# Fitting an antibody to a Vibrio DUF732 protein

The most distinctive residue of this site is the serine that ends the target chain, just beyond a helix. The target is a DUF732 domain-containing protein from Vibrio, and the binder is an antibody Fv.

Target sequence: MKKSVTFRLIALALTLFTGTQAMALTVNPPPTTETFIQQARCGGYAAFLAKEANIPQYQDRMFKHIEQAAMTTLALNPDLTEGEAVVTAASEAARQLGWEQANAFHSGNMQTHQKMIMSQYIEQCS

Starting design: VH: QITLKESGPTLVKPTQTLTLTCTVSGFSLTKTLDHWIRQPPGKALEWLGVILSKGEADYNAAFMSRLTITKDNSKNQVVLTMNNMDPVDTATYYCARMDVSDFSFAYWGQGTLVTVSS VL: DIQMTQSPSSLSASVGDRVTITCKASQDISLWLAWYQQKPGKAPKLLIYDTSNRHTGVPDRFSGSGYGTDFTFTISSLQPEDIATYFCQQALIVFGTFGQGTKLEIK

Backbone model:
Amino acid sequence: MKKSVTFRLIALALTLFTGTQAMALTVNPPPTTETFIQQARCGGYAAFLAKEANIPQYQDRMFKHIEQAAMTTLALNPDLTEGEAVVTAASEAARQLGWEQANAFHSGNMQTHQKMIMSQYIEQCS
Amino acid sequence: QITLKESGPTLVKPTQTLTLTCTVSGFSLTKTLDHWIRQPPGKALEWLGVILSKGEADYNAAFMSRLTITKDNSKNQVVLTMNNMDPVDTATYYCARMDVSDFSFAYWGQGTLVTVSS
Amino acid sequence: DIQMTQSPSSLSASVGDRVTITCKASQDISLWLAWYQQKPGKAPKLLIYDTSNRHTGVPDRFSGSGYGTDFTFTISSLQPEDIATYFCQQALIVFGTFGQGTKLEIK
Repeated sequence: MKKSVTFRLIALALTLFTGTQAMALTVNPPPTTETFIQQARCGGYAAFLAKEANIPQYQDRMFKHIEQAAMTTLALNPDLTEGEAVVTAASEAARQLGWEQANAFHSGNMQTHQKMIMSQYIEQCS
Repeated sequence: QITLKESGPTLVKPTQTLTLTCTVSGFSLTKTLDHWIRQPPGKALEWLGVILSKGEADYNAAFMSRLTITKDNSKNQVVLTMNNMDPVDTATYYCARMDVSDFSFAYWGQGTLVTVSS
Repeated sequence: DIQMTQSPSSLSASVGDRVTITCKASQDISLWLAWYQQKPGKAPKLLIYDTSNRHTGVPDRFSGSGYGTDFTFTISSLQPEDIATYFCQQALIVFGTFGQGTKLEIK
């Protein structure tokens, strides 16, 4: 899709929840709260790298992680709407982003913090 | 211990697609990522891209419309595909292994010179 | 984009001289910088990582210093086998960005 970041998030949510088999992905990790937390954390890390390390390619990765977290949210809480699941996943990713921004600021060394986040993303998310 | 070797054609014509293969042998004690880097004759090194652990790649923005980097774990190979070659793409192409702890390149292949001409 | 600017572009020195090469980053990269030696027809060889840490097997005459945007590479006593081109590389992000190189010759 050749669309803006905001539209891709909405389009991603709609695509996930239209339910077509052609768009379905195999769920590999079991849906657990721990899986959700890890997926949302990876979304937060990718967001941090896109914004603070200025690596635009990581914006698309942020959206993929948020999508995975939203799918996990729905599997754990089937009574949620698709929109509620996306908001839940995006909110947790944003919380992680804010946490890392605050840690970088209080550390007084943004560069060392962003390098650490890049290394953690490579080890945990990529 | 760790060795990298580039293989592929050494002469391509303008507009053709280049495919290079980096074959990696040996074991690393640390986390590493494999990169493609090129050097035009007498010029600086140009970073092309990296293949990440799960198969996604990061690319130099100047080349990303023409580049694909993939890996085949069953053969220990990292493959560079570069479309629409031009004489300015004449360079020695290296694969190199980056240590994730410090983002340095301790291991390099010998390089392969690719000449793009009619 | 992080740009790395080396100076000088080339330099001549005598065996035994102290040689200094500088590298300037377009933005603060903390201590995350590496130095490489490249001889004609060969791949680059890592000399120094994290600004000042010598890679395994690198002689003590090679050293590095700096922080932020300004970095220095030093050969304390130039040897004949040190004829090469030297490159810096920012190591803050996984995108390898290299300096243009400094060609070192013996007088």

All structures and changes in binding described here are computed, and none has been checked by experiment. Binder residues are marked VH or VL and numbered sequentially along each chain, while unmarked residues belong to the target. Each design builds on the parent, meaning the best design so far.

## The chain end and the hydrophobic patch

Problem: VH S53, in CDR-H2, only brushes I122 and the terminal S126. What does VH S53P do?

Solution: It ranks better and becomes the parent. The proline rests against I122, while VH K54 gains a hydrogen bond to the Q124 backbone and VH E56 trades its K64 salt bridge for a hydrogen bond to Y121. Proline restricts the backbone, so it may hold the loop in a useful shape.

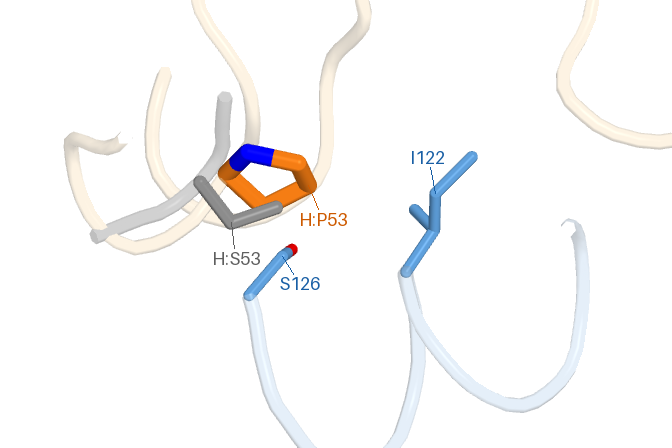
VH S53P beside I122 and S126, with the old side chain gray, the new one orange and target residues blue. The close-ups each come from a single predicted structure, whose polar contacts are dashed; the description keeps to bonds found in a majority of the models.

Problem: VL I93, in CDR-L3, lies against I55 and M118. How does VL I93F fare?

Solution: This is a predicted gain, and it is carried forward. The ring keeps both contacts and also reaches A53 and Q114, probably covering more of this largely hydrophobic patch.

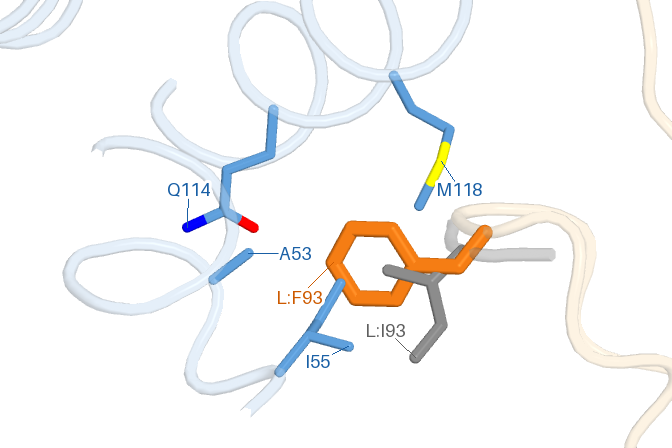
VL I93F with A53, I55, Q114 and M118.

Problem: VH L33 touches I122, the VH A57 backbone bonds to R61, VL L31 has no stable contact, and VL F93 covers the patch. What follows from VH L33V, VH A57V, VL L31K and VL F93I?

Solution: The ranking is about level, so the parent stays. Both VH contacts survive, but VL I93 reaches only I55. The contacts do not explain why giving up the ring costs nothing here, though another substitution may compensate.

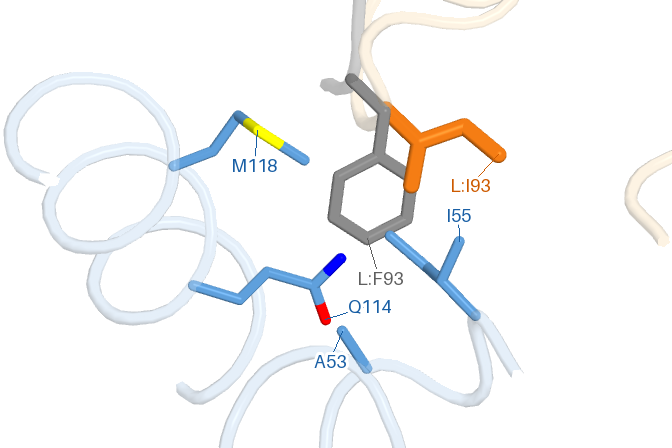
VL F93I with A53, I55, Q114 and M118.

## Across the VH and VL contacts

Problem: VH K54 bonds to Q124 and S126, and VH D58 to Y58 and R61. VL W32 meets T112 and K115, and VL L92 meets Q111 and K115. What happens with VH K54Y, VH D58I, VL W32L and VL L92H?

Solution: The design ranks far worse, and its position on the target cannot be modelled reliably. Removing the acid that pairs with R61 is one plausible cause, but the four effects cannot be separated.

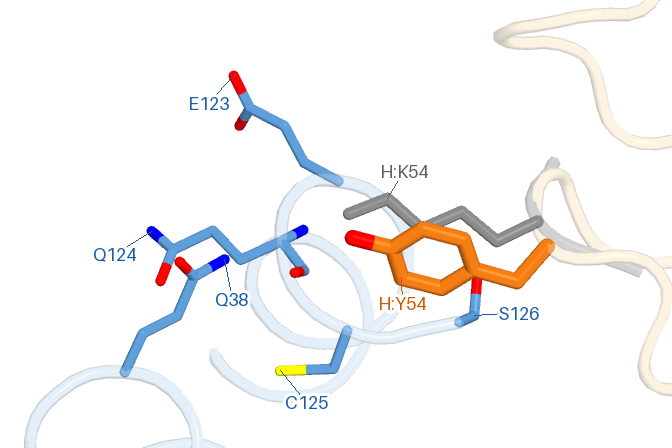
VH K54Y, laid onto the parent's pose, near E123, Q124, C125 and S126.

Problem: VH K54 holds the chain end, VL F93 covers the patch, VL V94 touches M118 and I122, and VL F95 touches I55. How do VH K54L, VL F93M, VL V94Y and VL F95D rank together?

Solution: They give a predicted loss. VL Y94 adds a hydrogen bond to Y58, but VL M93 reaches only I55 and M118, VL D95 leaves I55, and VH L54 lacks the lysine's hydrogen bonds. Thinner hydrophobic cover and a looser chain end may both contribute.

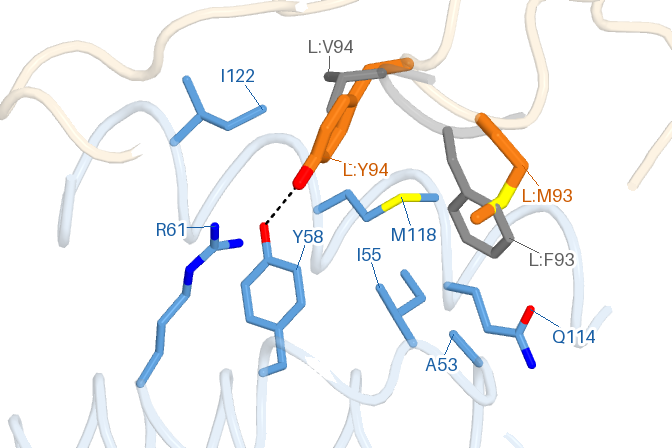
VL F93M and VL V94Y among A53, I55, Y58, M118 and I122.

Problem: VH G55 bonds backbone to backbone with S126, VH Y59 grazes Q57, VL I29 grazes Q111, and VL F95 sits on I55. What about VH G55L, VH Y59L, VL I29L and VL F95N?

Solution: This set ranks worse. VL N95 bonds to the A53 backbone and the VH L59 backbone to Q57, but VH L55 loses S126. Glycine may permit a turn that leucine strains, although that substitution is not tested alone.

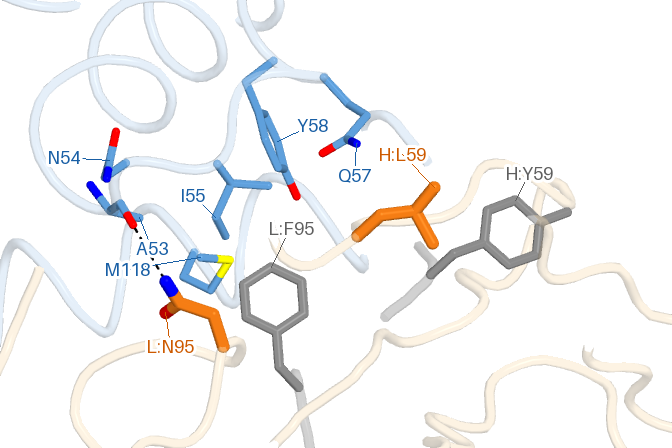
VL F95N and VH Y59L near A53, I55, Q57 and Y58.

## The CDR3 loops along the K115 helix

Problem: VL A91 hydrogen-bonds to K115 through its backbone. What is the effect of VL A91Y?

Solution: A large predicted loss follows. The bond remains and the ring adds packing against K115, so the contacts do not account for it. Perhaps the bulky side chain crowds the antibody's own loops.

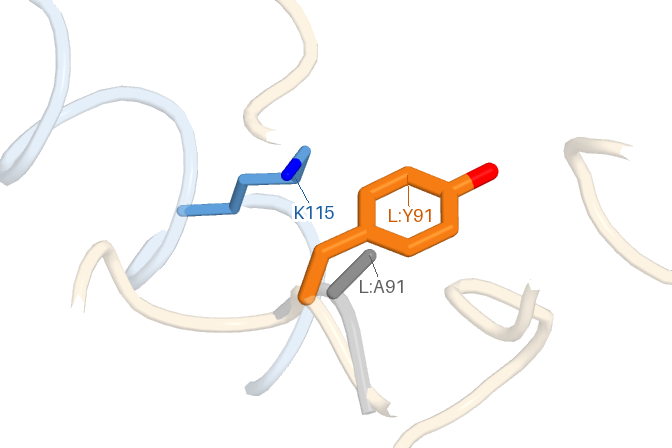
VL A91Y beside K115.

Problem: VL V94 nestles against M118 and I122. Where does VL V94D rank?

Solution: It ranks far worse than the parent. The aspartate finds no lasting contact, and CDR-H2 loses its hydrogen bonds to Q124 and Y121. A charge is probably costly to bury against two hydrophobic side chains.

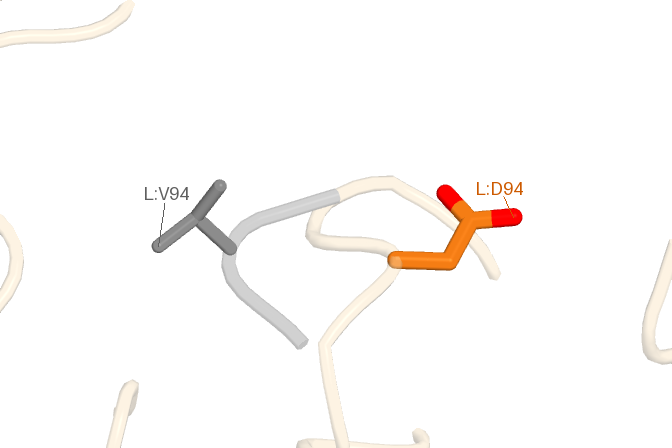
VL V94D, with the parent laid onto the new pose.

Problem: VH V100, in CDR-H3, only skims S119 in the parent. Does VH V100S change the ranking?

Solution: Hardly at all, and the parent is kept. Serine skims S119 too, which suggests that this side chain contributes little.

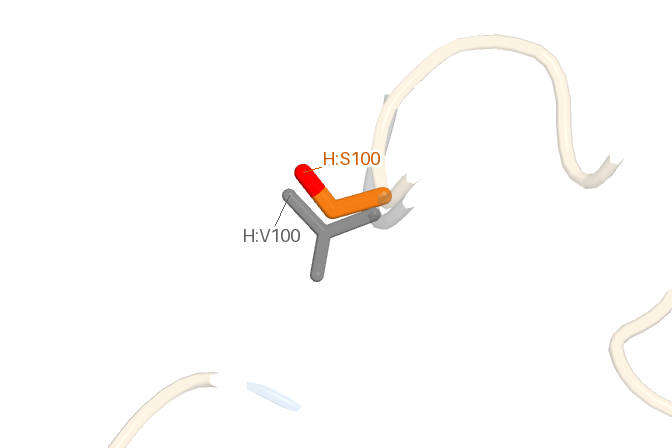
VH V100S, with no target residue close enough to draw.

## Polar contacts on both helices

Problem: VH D58 packs and hydrogen-bonds with Y58 and forms a salt bridge with R61. What does the longer acid of VH D58E bring?

Solution: The prediction is essentially unchanged, so aspartate stays. Glutamate makes the same contacts, suggesting that either length can deliver the charge.

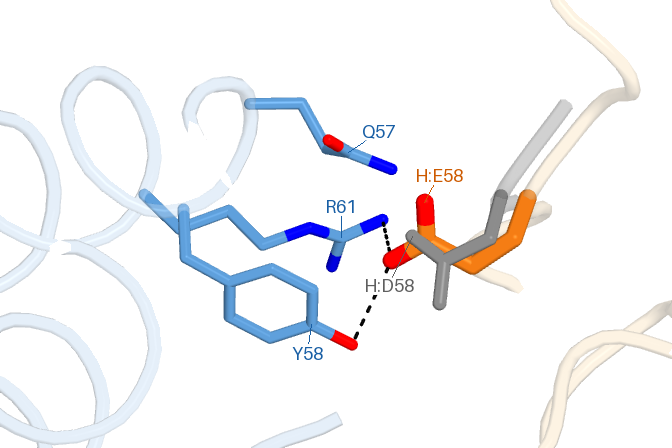
VH D58E with Q57, Y58 and R61.

Problem: VH S101 brushes K115, VL W32 bonds to T112 and leans on K115, VL F95 touches I55, and VL G96 has no stable contact. How do VH S101G, VL W32Y, VL F95L and VL G96A fare?

Solution: The design ranks better, and all four substitutions enter the parent. Tyrosine and leucine preserve their predecessors' contacts, while VH Y59 and VH M64 engage Q57. The loops may settle more comfortably, but no single substitution can take the credit.

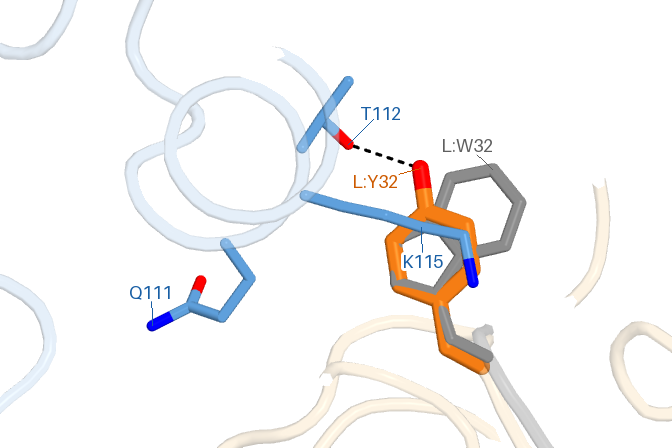
VL W32Y with Q111, T112 and K115.

## CDR-H1 and CDR-H2

Problem: VH L33, in CDR-H1, rests on I122. What comes of VH L33Y?

Solution: The result is a predicted loss. Tyrosine still touches I122, but VH L52 and VH G55 lose contacts with S126, and VH E56 loses its bond to Y121. Since the smaller valine is tolerated in an earlier combination, the ring's bulk may be displacing CDR-H2.

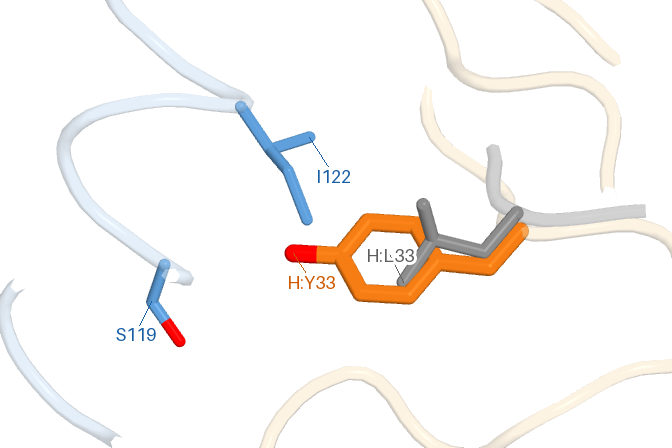
VH L33Y beside S119 and I122.

Problem: VH D58 now touches Q57 as well as bonding to Y58 and R61. How does VH D58S compare?

Solution: It ranks far worse. Serine only grazes those residues, with neither the hydrogen bond nor the salt bridge. Together with the glutamate result, this points to a need for a carboxylate that reaches Y58 and R61.

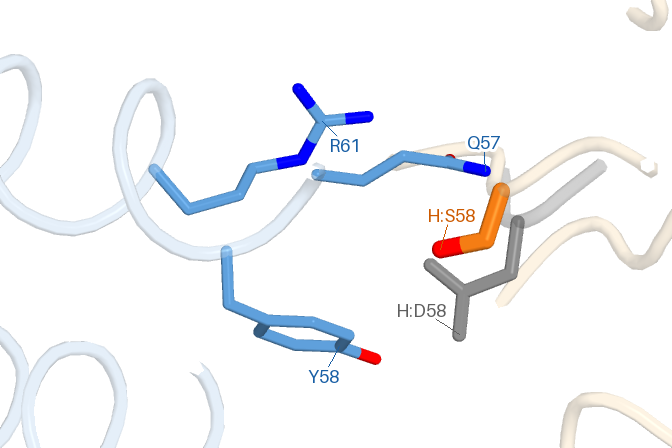
VH D58S with Q57, Y58 and R61.

Problem: VH D34 makes no consistent contact with the target. What does VH D34V do?

Solution: The design ranks worse. Valine also stays clear of the target, but the VH D102 backbone loses its bond to K115. The aspartate may support CDR-H3 from within the antibody.

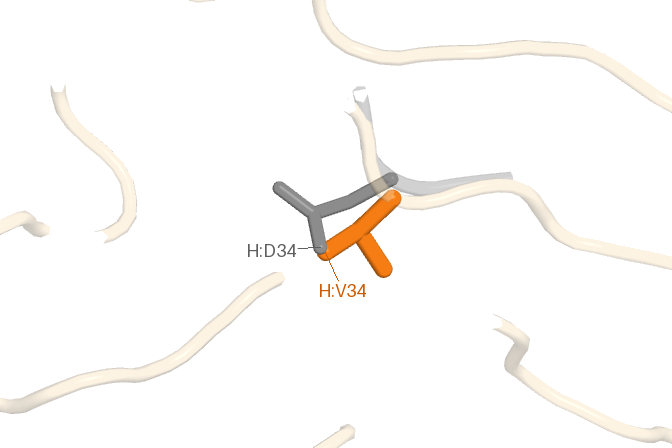
VH D34V, with no target residue near enough to show.

Problem: VH A57 bonds to R61 through its backbone. Where does VH A57T land?

Solution: It ranks about even with the parent and is not kept. The bond persists, as it does with valine, so the side chain probably matters little.

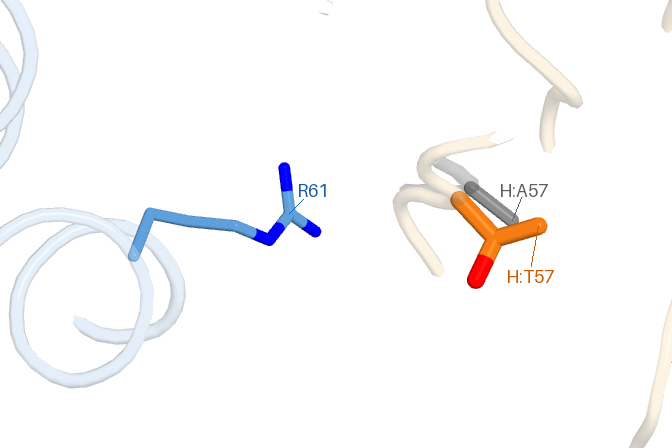
VH A57T beside R61.

## The whole interface

The best design carries VH S53P, VH S101G, VL W32Y, VL I93F, VL F95L and VL G96A. It ranks far better than the start, and its interface is predicted with confidence.

Final design: VH: QITLKESGPTLVKPTQTLTLTCTVSGFSLTKTLDHWIRQPPGKALEWLGVILPKGEADYNAAFMSRLTITKDNSKNQVVLTMNNMDPVDTATYYCARMDVGDFSFAYWGQGTLVTVSS VL: DIQMTQSPSSLSASVGDRVTITCKASQDISLYLAWYQQKPGKAPKLLIYDTSNRHTGVPDRFSGSGYGTDFTFTISSLQPEDIATYFCQQALFVLATFGQGTKLEIK

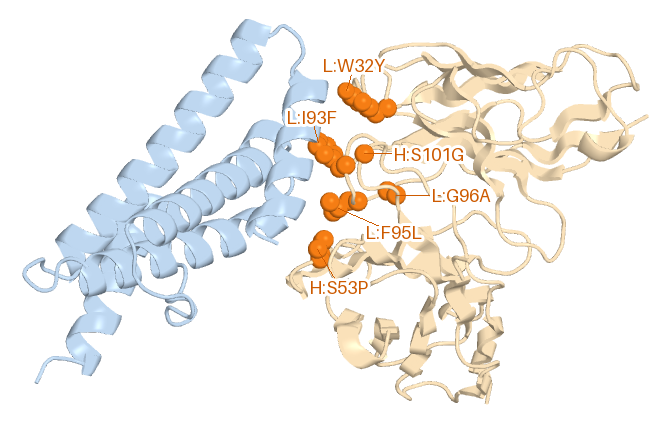
The final complex, with the target pale blue, the binder pale orange and side chains that differ from the start as orange spheres.

On VH, the predictions favor an acid at position 58, either aspartate or glutamate, facing the target's Y58 and R61. They also favor proline at VH 53 against I122, within a loop whose backbone pairs with S126, probably helped by glycine at VH 55. A modest aliphatic side chain suits VH 33, while VH 57 and VH 100 tolerate the small replacements tried.

On VL, they favor hydrophobic side chains at positions 93 to 95 over the target's I55 and M118, with phenylalanine, valine and leucine in the best design. An aromatic residue that can bond to T112 appears to suit VL 32, though the evidence there and at VL 95 comes only from combined substitutions.

The changes predicted to be worth avoiding are an acid at VL 94, a bulky ring at VL 91 or VH 33, loss of the acid at VH 58, and valine in place of VH D34, even though that residue makes no steady contact with the target.